# Designing a minibinder for a putative pterin-4-alpha-carbinolamine dehydratase

The target, a putative pterin-4-alpha-carbinolamine dehydratase: MNTLNNQPCEACRADAPEVSEQEKESLFPQIPEWIQVEEDGVEKLQRHFSFRNFEQALAFTNQVGQLAEREGHHPAILTEYGKVTVTWWTHKINGLHRNDFICAAKTDTLLDQ

The starting minibinder: SPKEKKLRLIQFLPDGRYFEIEATLVDGQPPILKISGKLKNQEEFEKMKKIMLEKMKEIIEQQ

The two are predicted to dock like this:
């Protein structure tokens, strides 16, 4: 069984290659709600999450923060009234690593809690 | 020289399909949009275009 949400993040060397376009074809179907955002050449994974109010958005934000601490990999989190935007990328390589897809998949599982 | 910023949004889909929008932002000018993709048909293209333009608008507003 090769589901991303069941895998631990791995060590990432500074010289690790970014995930290839071919690898993305197998990875993105496992996180279909996430899009690739590229800002000035830096590829990132992003998803918007909607909630009824700010209290629920803030609670979700804290869950994402706890996930990031457990995995040792950290996203950008933008919390607004009724909305949280989560953005995963790997600063060390200025782009996407398999860890970003793993963490995106795990972020999705937080909605089941 | 004028400041230029590029934003790209890419939605990957099953079977190698995708939809992409690139925005070029220059102070004092409207965004220049470039849209491309590989999709099943025109209906899917128009559906994805609507969704992705809204996401692009939101990201531009956060800049």
């Amino acid at each position: 069984m090769n589901t991303l949400n069941n895998q631990p993040c791995e060590a990432c060397r500074a010289d690790a290659p970014e995930v290839s376009e071919q690898e993305k074809e197998s990875l993105f179907p496992q996180i279909p709600e996430w899009i690739q955002v590229e800002e000035d050449g830096v590829e990132k994974l992003q998803r918007h999450f909607s909630f009824r109010n700010f209290e629920q958005a803030l609670a979700f934000t804290n869950q994402v923060g706890q996930l990031a601490e457990r995995e040792g990999h950290h996203p950008a989190i933008l919390t607004e009234y009724g909305k949280v935007t989560v953005t995963w990328w790997t600063h060390k390589i200025n782009g996407l690593h398999r860890n970003d897809f793993i963490c995106a998949a795990k972020t999705d599982t937080l909605l089941d809690q | 020289s004028p400041k230029e910023k590029k934003l790209r949004l890419i939605q990957f889909l099953p079977d190698g399909r995708y939809f992409e929008i690139e925005a070029t932002l220059v102070d004092g000018q409207p965004p220049i949009l470039k849209i491309s993709g590989k999709l099943k048909n025109q209906e899917e293209f128009e559906k994805m275009k609507k969704i992705m333009l809204e996401k692009m608008k939101e990201i531009i507003e956060q800049q």

All structures and outcomes here are computed predictions, untested by experiment.

## The first strand and the target's acidic stretch

Round 1 makes the substitutions L7N, R8A and M52L in the starting binder, our initial working design. On its first strand, L7 rests against target E39, while R8 meets target E38 through packing, backbone pairing and a salt bridge. On its helix, M52 grazes target I35. True or false: the variant and the working design are predicted to bind about equally?

False; the variant is predicted to bind far worse, and it has no reliable placement on the target. Losing the salt bridge is a plausible cause, though the three substitutions cannot be judged separately.

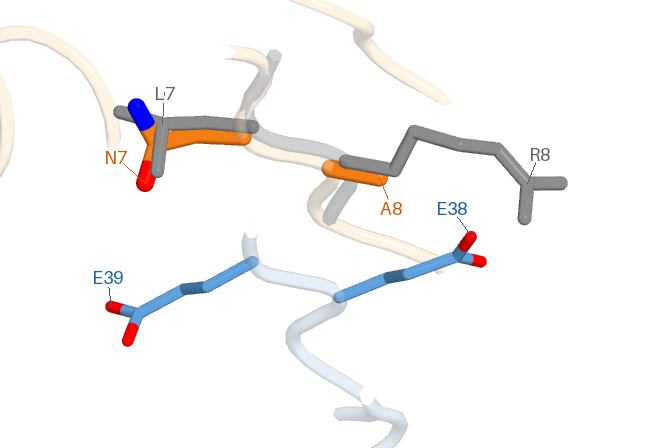
R8A and L7N on the earlier design's pose, with old side chains gray, new ones orange, and target E38 and E39 blue. In every panel, a dashed line is a polar contact in that particular model; a bond that most other predictions lack is treated as absent in the text.

Round 2 tries L7V and R8Y, replacing the same partners of target E39 and E38. Is this variant a stronger or weaker binder than the working design?

Weaker, by prediction, and its position is uncertain. Valine and tyrosine both suit strands, but valine has less reach than leucine, and tyrosine lacks the charge that probably helps hold target E38.

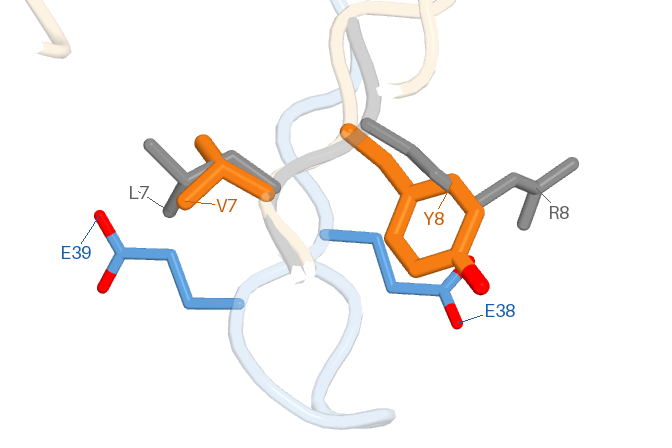
R8Y and L7V on the earlier design's pose, beside target E38 and E39.

Round 3 combines K6L, I10D and E58D. The binder's K6 pairs its backbone with target D40, I10 pairs with and lies against target Q36, and E58 on the helix forms a salt bridge with target K83. What is the binding outcome?

A predicted reduction, with no dependable pose. Removing a lysine and adding an aspartate may make the strand too negative for this acidic edge.

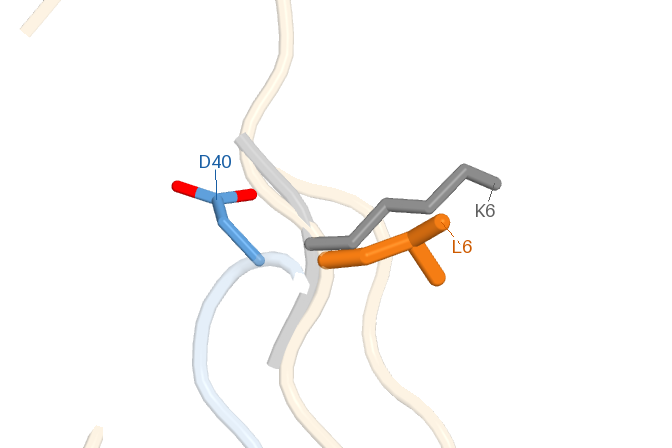
K6L beside target D40.

Round 4 makes L9F and Q62R. Binder L9 sits against target I35 and V37, while Q62, late in the helix, brushes target L78 and E80. Does the variant gain or lose affinity?

It loses a great deal of predicted affinity, and no clear binding arrangement emerges. A rigid phenyl ring may be too bulky at position 9, although the arginine could also contribute.

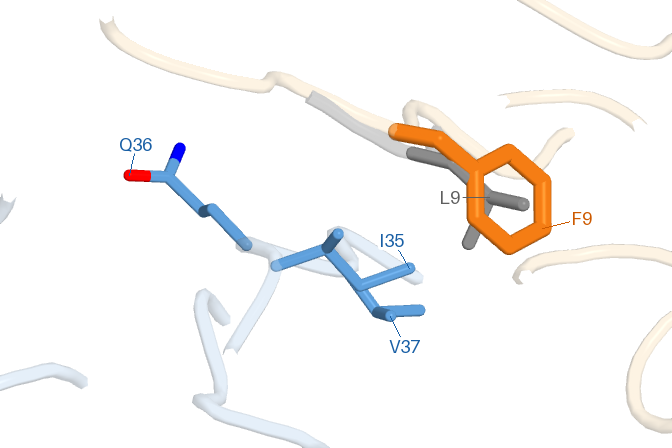
L9F with target I35, Q36 and V37.

Round 5 pairs R8H, at the salt bridge to target E38, with M52I, at the faint contact with target I35. Does binding survive intact?

No, it is predicted to weaken sharply, leaving the contacts unresolved. Histidine is shorter than arginine and mostly uncharged at neutral pH, so it is probably a poor partner for the glutamate.

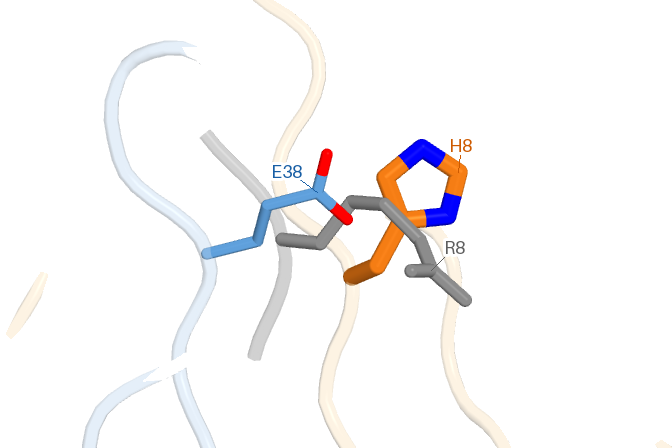
R8H beside target E38.

Round 6 applies L7N and R8T to the binder residues lying against target E39 and E38. What does this do to binding?

It greatly impairs modelled binding, and the variant cannot be placed with confidence. Both new side chains are short and polar, which likely sacrifices packing along the target's glutamates as well as charge attraction.

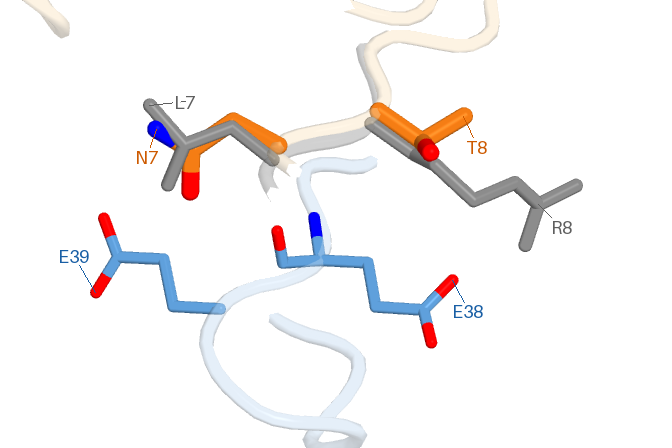
R8T and L7N with target E38 and E39.

Round 7 makes L7Q and Q11R. Binder L7 contacts target E39, and Q11, farther along the strand, leans on target I35. True or false: this variant and the working design bind about equally?

False; predicted binding is far worse, with no settled pose. Binder R8 is untouched, so keeping it is not enough. Either the nonpolar leucine matters, or arginine fits poorly at position 11, or both.

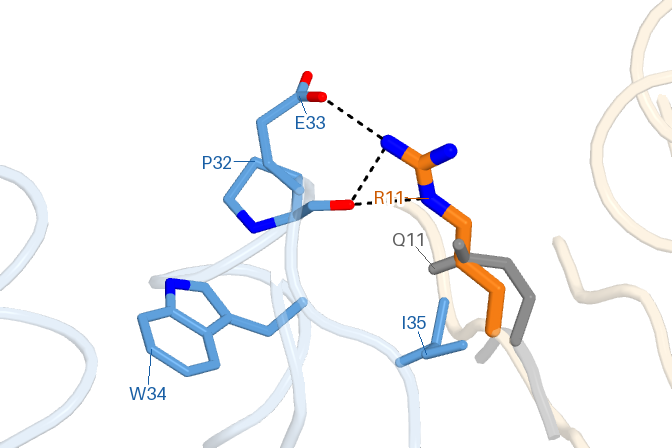
Q11R with target P32, E33, W34 and I35.

Round 8 joins R8Y to Q11L, replacing the salt bridge partner of target E38 and a neighbour of target I35. Is the variant a stronger or weaker binder than the working design?

Much weaker in the prediction, and its contacts cannot be trusted. Leucine might seem a good match for target I35, but any benefit is apparently outweighed, perhaps by the lost arginine. The starting sequence remains the working design.

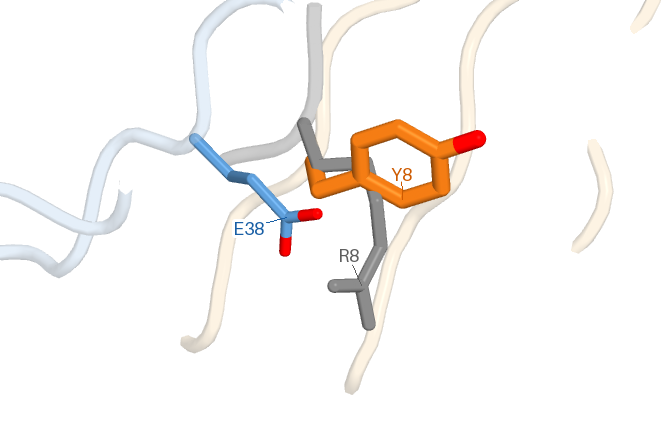
R8Y on the earlier design's pose, beside target E38.

## The far end of the strand and the helix

Round 9 introduces I10T and F12Y. Binder I10 has backbone pairing and packing with target Q36, and F12 nestles among target K24, F28 and Q36. What is the binding outcome?

A large predicted improvement, and both substitutions enter the working design. Binder Y12 keeps the ring's packing and adds a hydrogen bond to target E21. Binder T10 retains backbone pairing but gives up packing on target Q36, while binder K55 now settles against target I35. The tyrosine hydroxyl is an attractive explanation, since it reaches a carboxylate without costing the aromatic contacts, but threonine may share the credit.

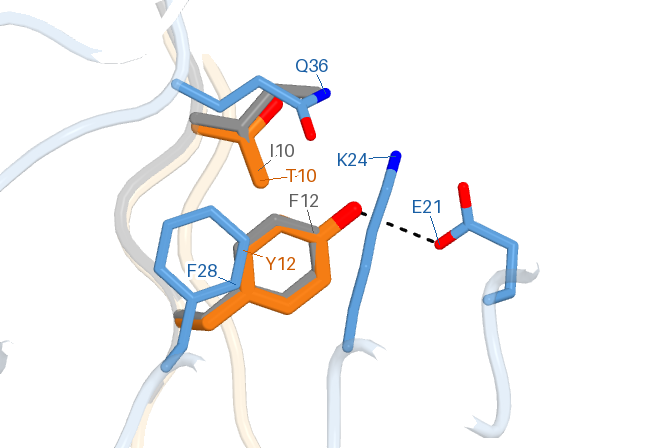
F12Y and I10T with target E21, K24, F28 and Q36.

Round 10 makes L9V, D15K and K55E. Binder L9 lies against target I35 and V37, the loop residue D15 has no lasting target contact, and K55 on the helix touches target I35. Does the variant gain or lose affinity?

It gains predicted affinity, and all three substitutions are carried forward. Binder E55 still touches target I35, and both it and binder E58 now hydrogen bond to target H48. Binder V9 only skims target Q36 and V37, while binder I59 rests on V37. Glutamate may suit the histidine, and a smaller residue at 9 may let the helix sit better, but neither effect is isolated.

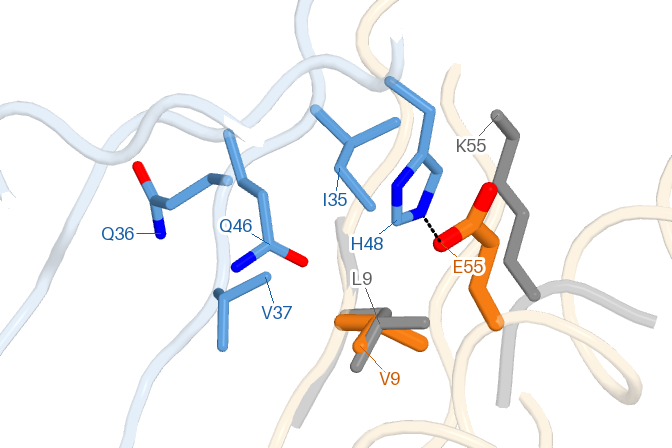
L9V and K55E with target I35, Q36, V37, Q46 and H48.

Round 11 tries E4W, E55Y and E58K. Binder E4 lies in a loop without a steady partner. Binder E55 and E58 both hydrogen bond to target H48, with E55 also touching target I35 and E58 bridging to target K83. Does binding survive intact?

No, modelled binding weakens. Binder W4 finds no stable contact, and Y55 lies against target I35 and H48 while hydrogen bonding to target Q46. Binder K58 puts a positive charge near target K83, and this switch from attraction to repulsion is the likeliest cost.

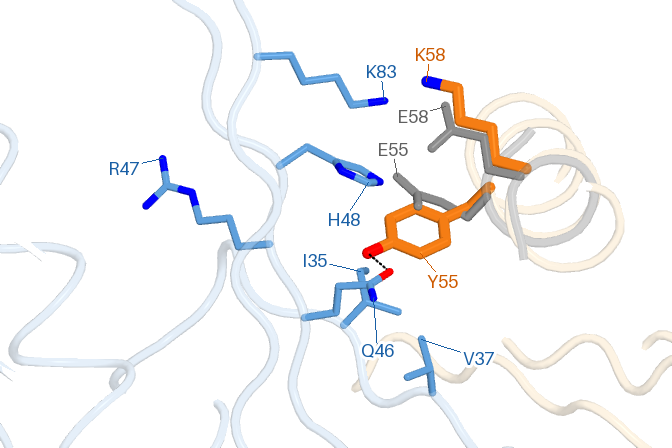
E55Y and E58K with target I35, Q46, H48 and K83.

Round 12 combines V9M, T10F and E55K. Binder V9 lightly contacts target Q36 and V37, T10 pairs with the backbone of target Q36, and E55 engages target I35 and H48. What does this do to binding?

It impairs predicted binding, and the binder adopts a different pose. Its F10 reaches target F28 but loses the backbone pairing, its M9 just grazes target I35, and its K55 has no persistent contact. Larger strand residues may draw the binder away from its earlier alignment.

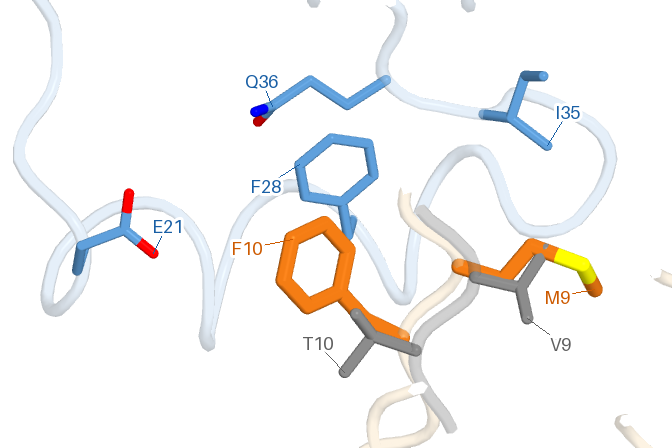
T10F and V9M with target E21, F28, I35 and Q36, the old binder overlaid on the new pose.

## The helix and strand along the target's edge

Round 13 makes L33E and I59L. Binder L33, on the third strand, has no regular contact with the target, and I59 on the helix rests on target V37. True or false: this variant and the working design bind about equally?

False; the variant is predicted to bind better and becomes the working design. Binder L59 now lies against target E39, while binder E33 still has no steady partner. Leucine branches farther from the backbone and generally favors helices more than isoleucine does, which may help here. The contacts do not reveal any contribution from L33E.

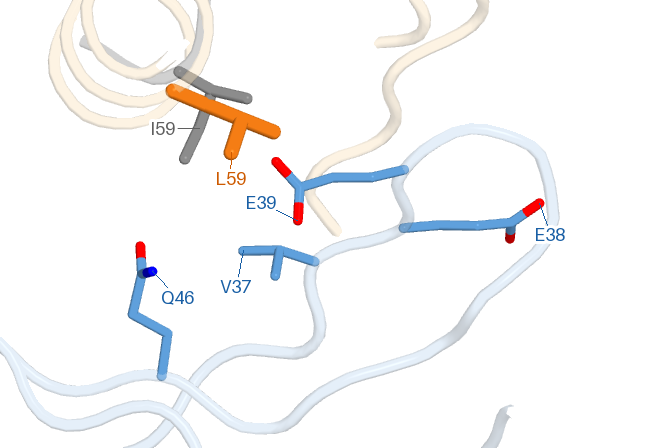
I59L with target V37, E38, E39 and Q46.

Round 14 introduces T10L and Q11G. Binder T10 pairs with the backbone of target Q36, and Q11 now only brushes target P32, W34 and I35. Is the variant a stronger or weaker binder than the working design?

Far weaker, as computed, with no reliable pose. Glycine makes the backbone flexible, and leucine lacks threonine's strand-favoring beta branch, so together they may loosen the strand that pairs with the target.

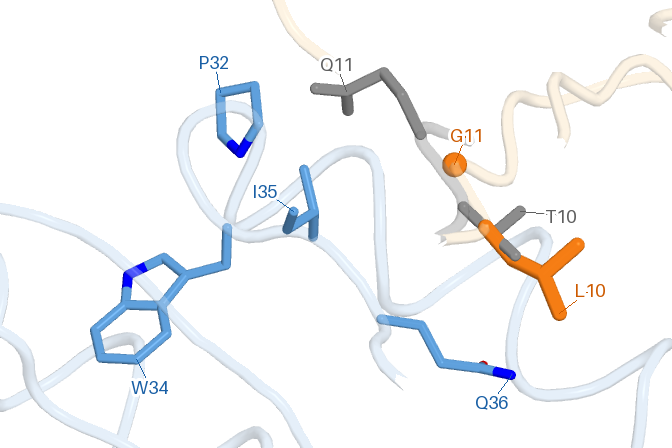
T10L and Q11G with target P32, W34, I35 and Q36.

Round 15 pairs K6M with E55D. Binder K6 holds target D40 through backbone hydrogen bonding, while E55 touches target I35 and hydrogen bonds to target H48. What is the binding outcome?

A reduction in predicted binding. Binder M6 preserves the backbone bonding, and D55 stays against target I35 but loses the bond to target H48. The cost could come from the shorter acid or from removing a positive charge near target D40.

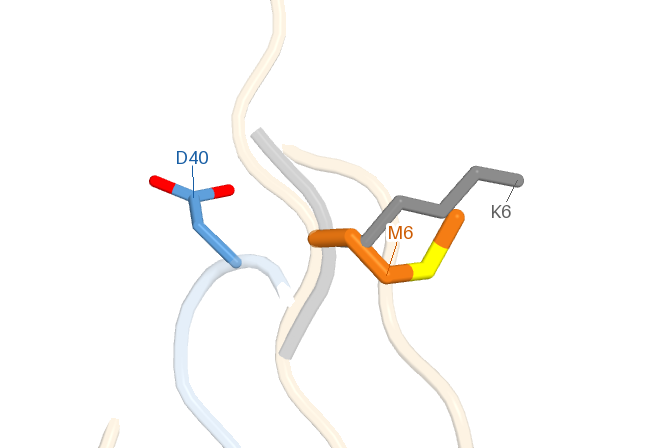
K6M beside target D40.

Round 16 makes E54A and E55N on the helix. Binder E54 has no consistent target contact, whereas E55 meets target I35 and H48. Does the variant gain or lose affinity?

Neither; predicted affinity is about unchanged, and the working design stays as it is. Binder N55 keeps contact with target I35 without bonding to target H48. That bond therefore looks dispensable, unless alanine compensates by steadying the helix, and its loss alone probably does not explain round 15.

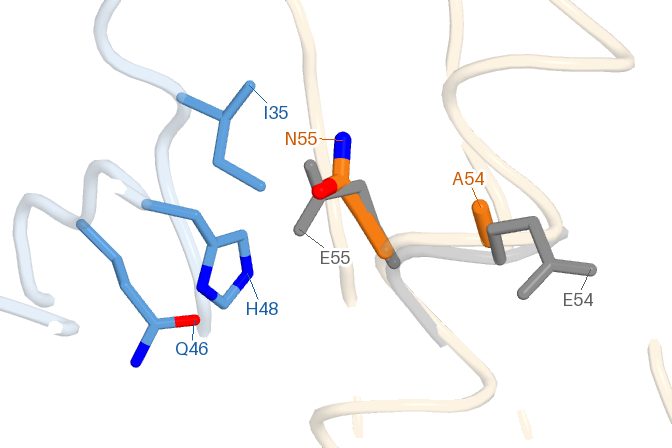
E55N and E54A with target I35, Q46 and H48.

Round 17 tries R8E and L59R. Binder R8 forms the salt bridge with target E38, and L59 lies against target E39. Does binding survive intact?

No, it is predicted to weaken severely, and no convincing pose remains. Glutamate at position 8 would likely repel target E38, and an arginine on the helix does not rescue the variant, even with acidic target residues nearby.

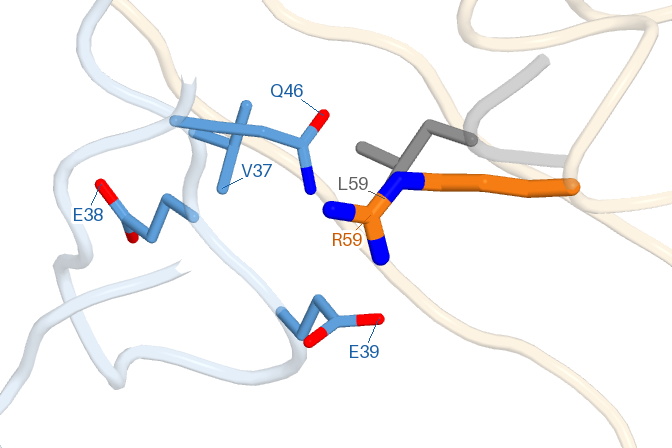
L59R on the earlier design's pose, with target V37, E38, E39 and Q46.

## The whole interface

The best design is the one from round 13, which is predicted to bind far better than the start. It carries L9V, I10T, F12Y, D15K, L33E, K55E and I59L.

Its sequence: SPKEKKLRVTQYLPKGRYFEIEATLVDGQPPIEKISGKLKNQEEFEKMKKIMLEEMKELIEQQ

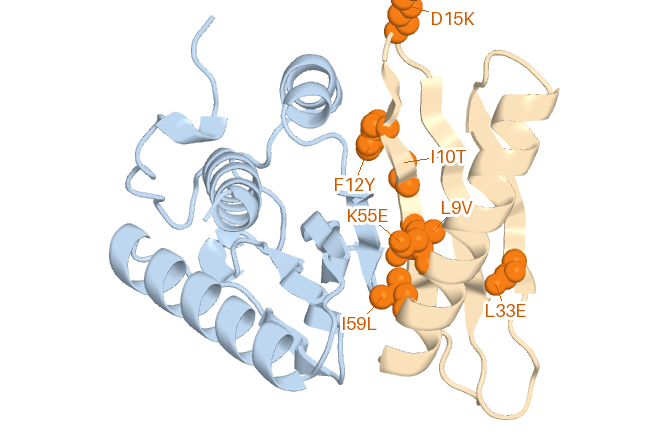
The final complex, with the target pale blue, the binder pale orange, and side chains that differ from the start as orange spheres.

The predictions favor a binder strand whose positions 6, 8 and 10 pair with the backbone of target D40, E38 and Q36. Along the acidic stretch, they favor positive binder residues K6 and R8, with nonpolar L7 against target E39. Farther on, they favor compact, beta-branched V9 and T10, followed by Y12, whose ring meets target K24, F28 and Q36 and whose hydroxyl can reach target E21.

On the binder's helix, the favored arrangement puts M52 and E55 against target I35, an acidic E58 by target H48 and K83, and L59 against target E39. Position 55 appears to tolerate asparagine. At the margins of this confidently modelled interface, binder K5 rests on target D40 and binder Q63 hydrogen bonds to target E39.

The predictions disfavor variants that replace binder L7 or R8, remove the charge at 6, put bulky residues at 9 or 10, introduce glycine at 11, or face target K83 with a positive residue. Every substitution was tested alongside others, so each of these preferences is an inference from combinations.